User: My target is the replication termination protein from Fictibacillus: MDGYQNRGFLLKQKAFLKLHILHKVEKKNGYGLQILDELRKEFKQFGYSPNHSDIYRILQELTKEGILRREKRLMDGNAEFQEIVVYHLTEKAPEAIVLYKKQMKVELDRCISLLNKTVHDIYG
My starting design is a 65-residue minibinder: NMEEKERELAEAKRELQRLSARHDALEAAGDPADRAEMRRLYRRMETVFVRIMDLMQELDELAAQ

The two are predicted to dock like this:
Amino acid sequence: MDGYQNRGFLLKQKAFLKLHILHKVEKKNGYGLQILDELRKEFKQFGYSPNHSDIYRILQELTKEGILRREKRLMDGNAEFQEIVVYHLTEKAPEAIVLYKKQMKVELDRCISLLNKTVHDIYG
Amino acid sequence: NMEEKERELAEAKRELQRLSARHDALEAAGDPADRAEMRRLYRRMETVFVRIMDLMQELDELAAQ
Repeated sequence: MDGYQNRGFLLKQKAFLKLHILHKVEKKNGYGLQILDELRKEFKQFGYSPNHSDIYRILQELTKEGILRREKRLMDGNAEFQEIVVYHLTEKAPEAIVLYKKQMKVELDRCISLLNKTVHDIYG
Repeated sequence: NMEEKERELAEAKRELQRLSARHDALEAAGDPADRAEMRRLYRRMETVFVRIMDLMQELDELAAQ
């Protein structure tokens, strides 16, 4: 039984977004809306705009799994306090990130190969 | 209680989408006169985002009962 039969056209969006979210948190501890906004802006140039609910559901799932920990903070602006949520990697995160990266690499390589075949078949 | 929180969550999700759409429209217009409104919208979006995350956590806790 091969593992590639009927895998769909391209990547599963959730797994793709999960890695990018974890990368943002790993690189810096940002508040949740900032993560959402930055991903939307970064992907816009590729014609890809993930909706808000995909992103915040992944954040909640990673928190429920114990991979992320959320912290509510009061940001002191010049005039008013603003409540925000900040996400931190937990001690479970490094091992989970290694696993997700390995799994996604297989899918990325498959998708890149499929797209390269199309380019070569049609454009030559 | 769970049903009411699910309703509140759905409402908060719609509000965030509406605020985001308005913020995106002002950003695309690029009018410096809109910068103060854009900042106010972003602050409201932060409040609604926190509300969504709290409601999702509360619903998860209720479902675990």
How does it sit?

Expert: Its second helix lies across target L33, Y56, Q60 and the strand from Q82 to V85, while its first reaches target H52, Y56, R40 and K41. All structures and outcomes here are computed predictions, not measurements.

User: What about S20D, M45T and F49Y together? Binder S20 hydrogen-bonds to target H52, M45 touches target L33, and F49 rests against target G32, L33 and Y56.

Expert: This round is predicted to weaken binding, so the starting design remains the incumbent. No reliable pose emerges, and no single mutation can be blamed.

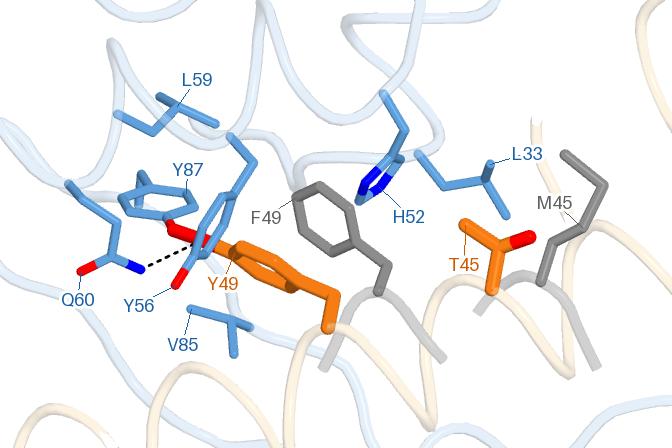
F49Y and M45T near target L33, Y56 and V85, with old side chains gray, new ones orange and target residues blue. Each close-up shows one of several predicted models, with close polar atoms joined by dashes; a bond that most other predictions lack is treated as absent in the text.

User: And M53F? The methionine lies against target Y56, L59 and Q60, with a backbone hydrogen bond to target R70.

Expert: Predicted binding weakens, and M53 stays. The placement becomes uncertain; perhaps a rigid ring cannot fit where a flexible chain does.

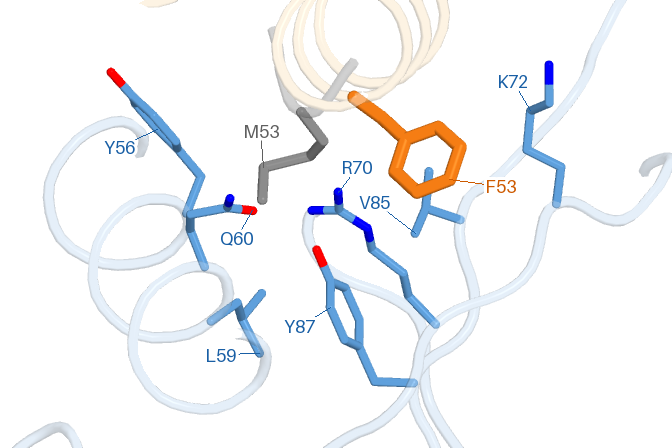
M53F among target Y56, L59, Q60 and R70.

User: Binder M56 touches target Y56 and Q60. What does M56L do?

Expert: It is predicted to strengthen binding and joins the incumbent. Leucine keeps both contacts, while binder K13 eases away from target Y56 and the like-charged R57. Leucine may offer similar packing with less flexibility to lose.

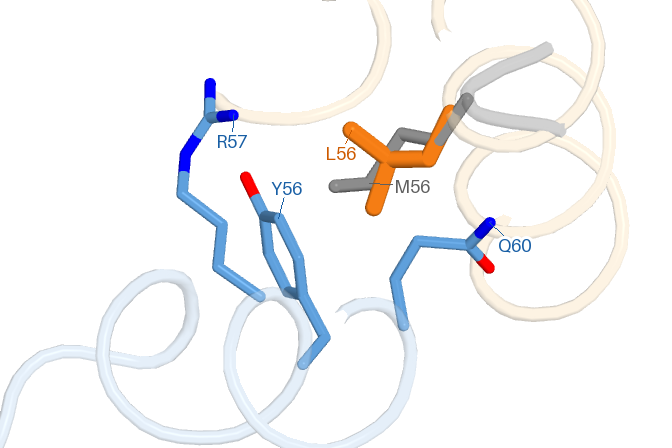
M56L beside target Y56, R57 and Q60.

User: How about E46Q, where the glutamate meets target L33 and Q82?

Expert: Modelled binding strengthens, so the mutation is kept. Glutamine adds target I84 to those contacts, although binder D24 loses its salt bridge to target R40. A neutral amide probably suits this partly hydrophobic patch better than a charge.

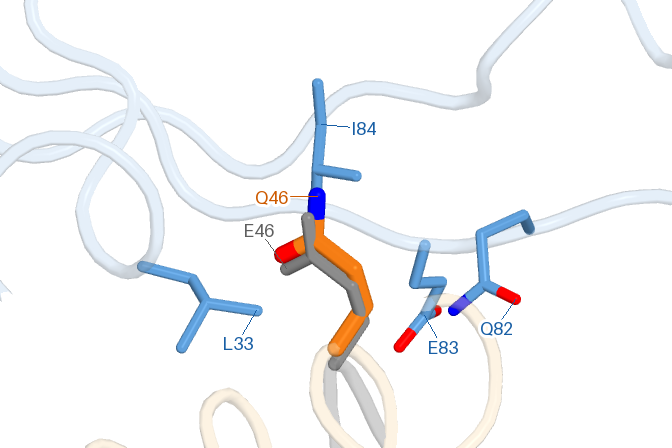
E46Q with target L33, Q82 and I84.

User: Binder V50 sits on target E83, I84 and V85. What happens with V50I?

Expert: It is predicted to weaken binding greatly and is dropped. Isoleucine touches the same residues, but binder Q46 loses target I84 and binder T47 loses its hydrogen bond to target Q82, despite gains elsewhere. The extra carbon may nudge the helix off the strand.

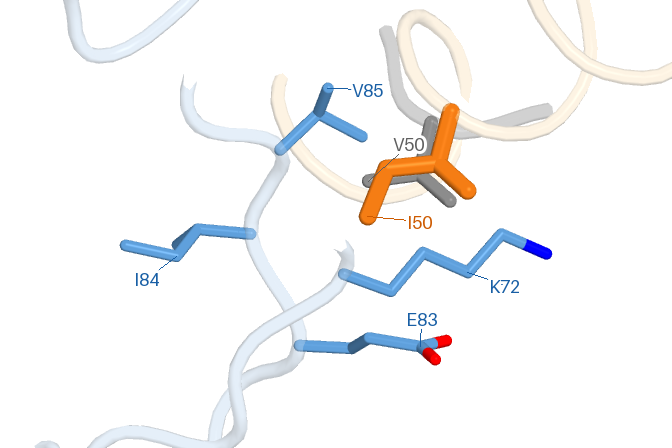
V50I against target E83, I84 and V85.

User: Suppose K13Y, L16N and V50Y come together. Binder K13 grazes target S53 and Y56, L16 touches target H52, and V50 lies on that strand.

Expert: Expected binding is much weaker, and the incumbent stands. There is no dependable pose to inspect. Crowding at binder position 50 is plausible, but the other mutations may contribute.

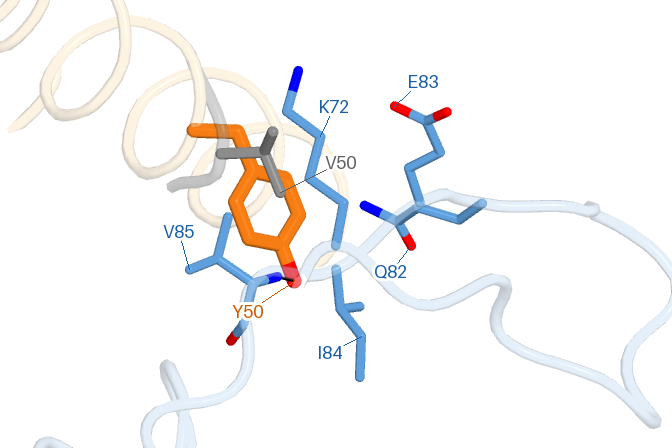
V50Y near target Q82, E83, I84 and V85.

User: What of Q57F? That glutamine hydrogen-bonds to target Q60.

Expert: It sharply weakens predicted binding, so Q57 stays. The ring leans on target R70 instead, and binder M53 loses its backbone hydrogen bond to that arginine. The new packing apparently fails to repay two lost hydrogen bonds.

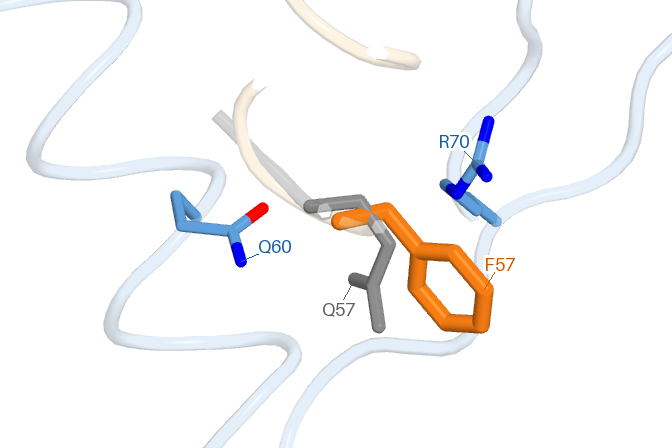
Q57F with target Q60 and R70.

User: Consider E27D, F49D and D60L. Binder E27 pairs with target K41, F49 now contacts target G32, L33 and L36, and D60 hydrogen-bonds to target Q60.

Expert: The set is predicted to weaken binding severely and is discarded. The binder shifts: D27 reaches target R40 and S49, D49 hydrogen-bonds to target Y56 and touches target V85, and L60 finds no lasting partner. Placing a charge in a hydrophobic patch is a likely cost, though it is not isolated here.

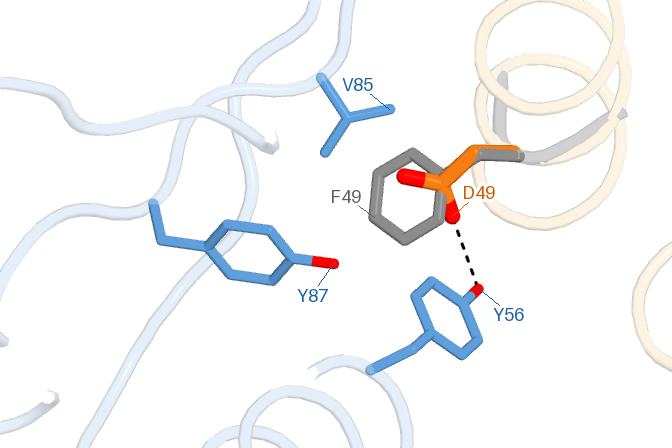
F49D near target Y56, V85 and Y87, with the old binder laid onto the new pose.

User: What does M53W give? Binder M53 currently touches target Y56 and Q60 and keeps its backbone bond to target R70.

Expert: Computed binding weakens greatly, and methionine is retained. As with phenylalanine, the binder cannot be placed with confidence, suggesting too little room for an aromatic ring.

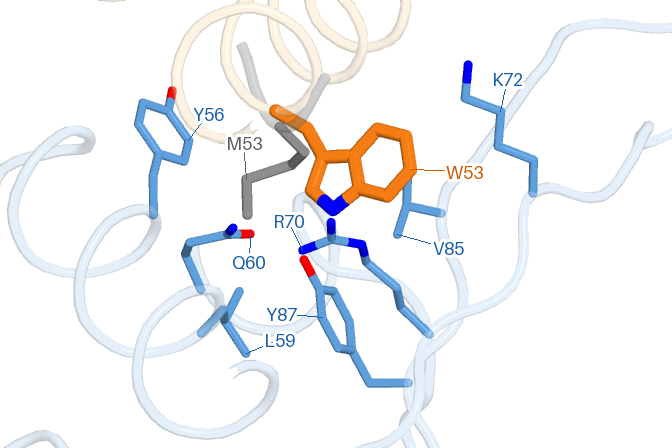
M53W among target Y56, L59, Q60 and R70.

User: And V50L, at the valine facing target E83, I84 and V85?

Expert: Much weaker binding is predicted, so V50 stays. No trustworthy pose results. Every larger residue tried here has fared badly, which points to a tight fit against the strand.

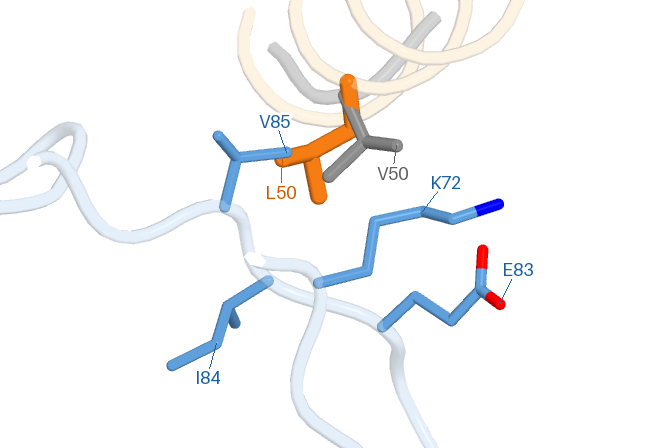
V50L beside target K72, E83, I84 and V85.

User: How do A33G, L56I and Q57E fare? Binder A33 has no stable target contact, L56 touches target Y56 and Q60, and Q57 bonds to target Q60.

Expert: They are predicted to weaken binding substantially, and none is kept. Binder G33 remains unengaged, I56 loses target Y56, and E57 trades its hydrogen bond for a salt bridge to target R70. Binder K13 and F49 gain target Y56, but the lost contacts, or glycine loosening the helix, may outweigh that.

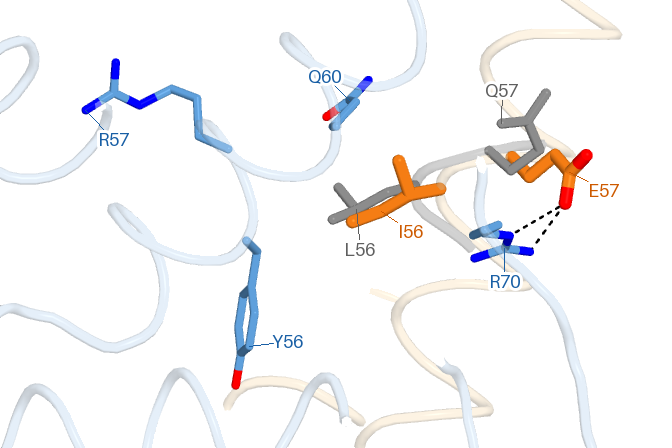
L56I and Q57E with target Y56, Q60 and R70.

User: Binder L16 rests against target H52. What about L16Q?

Expert: This one is predicted to strengthen binding and enters the incumbent. Glutamine only brushes target L33 and Y56, and binder S20 loses its bond to target H52. However, binder K13 gains a hydrogen bond to target S53, and both it and binder F49 settle against target Y56, so the benefit may be indirect.

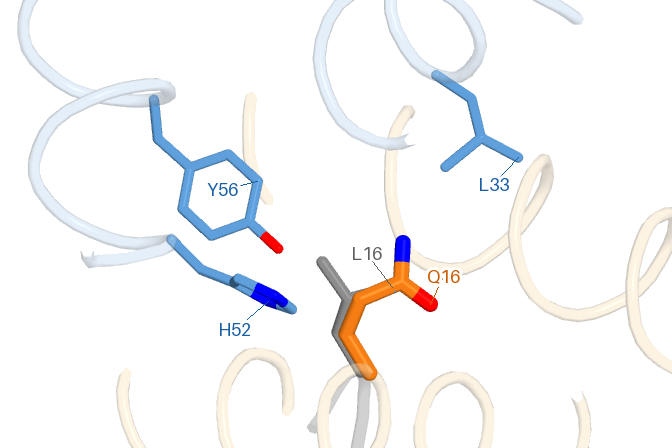
L16Q near target L33, H52 and Y56.

User: What about D31R, at a loop residue with no persistent target contact?

Expert: Predicted binding is essentially unchanged, so D31 stays. Arginine finds no steady partner either, which probably explains it, although binder Y42 gains a hydrogen bond to target D37.

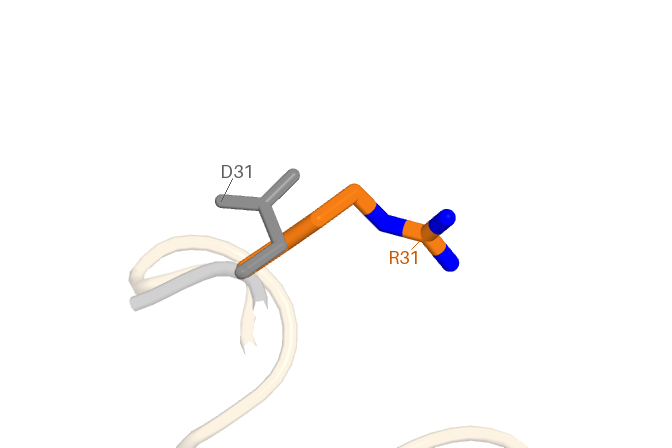
D31R, with no target residue close enough to draw.

User: And K13E, given that lysine's contacts with target S53 and Y56?

Expert: Modelled binding holds about level, and the incumbent keeps K13. Glutamate preserves both contacts and adds a salt bridge to target R57, but binder F49 loses target L36 and V85. The gains and losses may cancel.

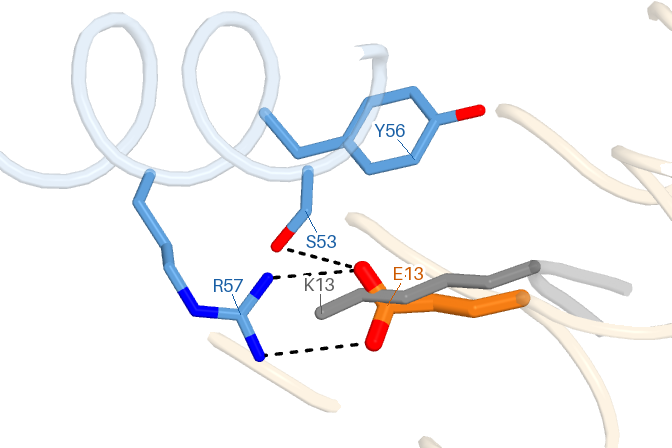
K13E with target S53, Y56 and R57.

User: What follows from Q17L, M38R and Y42W? Binder Q17 skims target H52, M38 has no regular partner, and Y42 touches target L33.

Expert: Together they are predicted to strengthen binding, and all carry forward. Binder L17 packs against target H52, W42 spreads over target L33, Q34 and D37, and R38 stays unengaged. Binder S20 regains its bond to target H52, and D24 pairs with target K41. Broader packing is a plausible cause, but the credit cannot be divided.

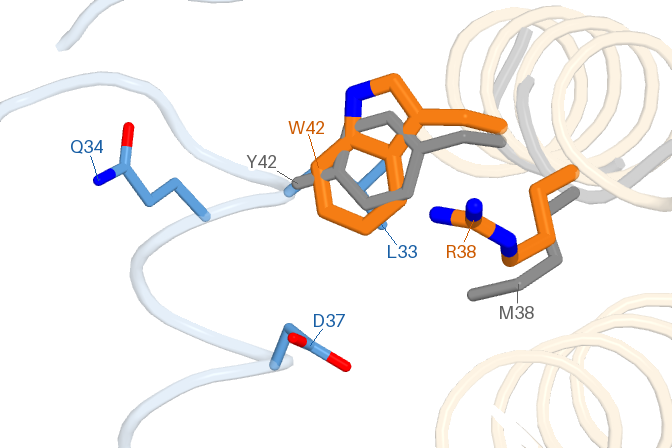
Y42W and M38R, with target L33, Q34 and D37.

User: Binder F49 now contacts target G32, L33, L36, Y56, V85 and Y87. What does F49E do?

Expert: It is predicted to weaken binding greatly, so F49 stays. Glutamate touches target Y56 and V85 and hydrogen-bonds to target Y87, but the binder moves, and its K13 and L17 lose their contacts. This largely hydrophobic pocket probably accommodates a charge poorly, consistent with the round containing F49D.

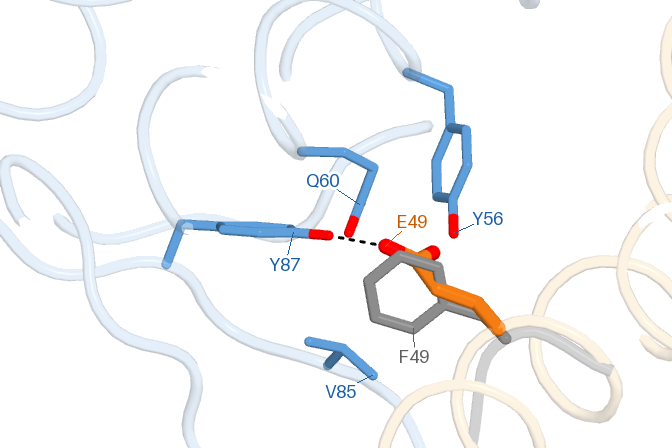
F49E near target Y56, V85 and Y87, with the old binder overlaid on the new pose.

User: Which design is best overall?

Expert: The incumbent carrying L16Q, Q17L, M38R, Y42W, E46Q and M56L: NMEEKERELAEAKREQLRLSARHDALEAAGDPADRAERRRLWRRMQTVFVRIMDLLQELDELAAQ
It is predicted to bind far more strongly than the start, with a confidently modelled interface.

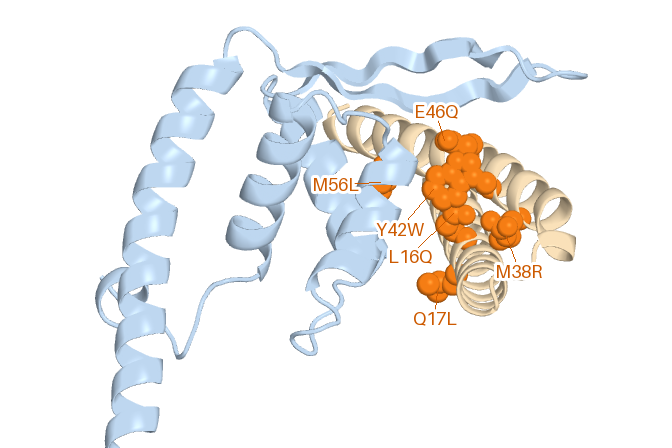
The final complex, with the target pale blue, the binder pale orange and side chains that differ from the start as orange spheres.

User: What does this target want from a binder?

Expert: The predictions favor a closely fitted hydrophobic center on the binder's second helix: phenylalanine at 49 between target L33 and Y56, small valine at 50 against the strand, flexible methionine at 53 and leucine at 56. Around it, they favor neutral glutamine at binder positions 46 and 57, facing target Q82 and Q60, and also at 16. Binder L17 and W42 are supported only as part of a group. Binder D24, E27 and D54 supply salt bridges to the target's basic residues, though none is tested alone.

The predictions argue against anything larger than valine at binder position 50, aromatic rings at 53 or 57, and negative charge at 49.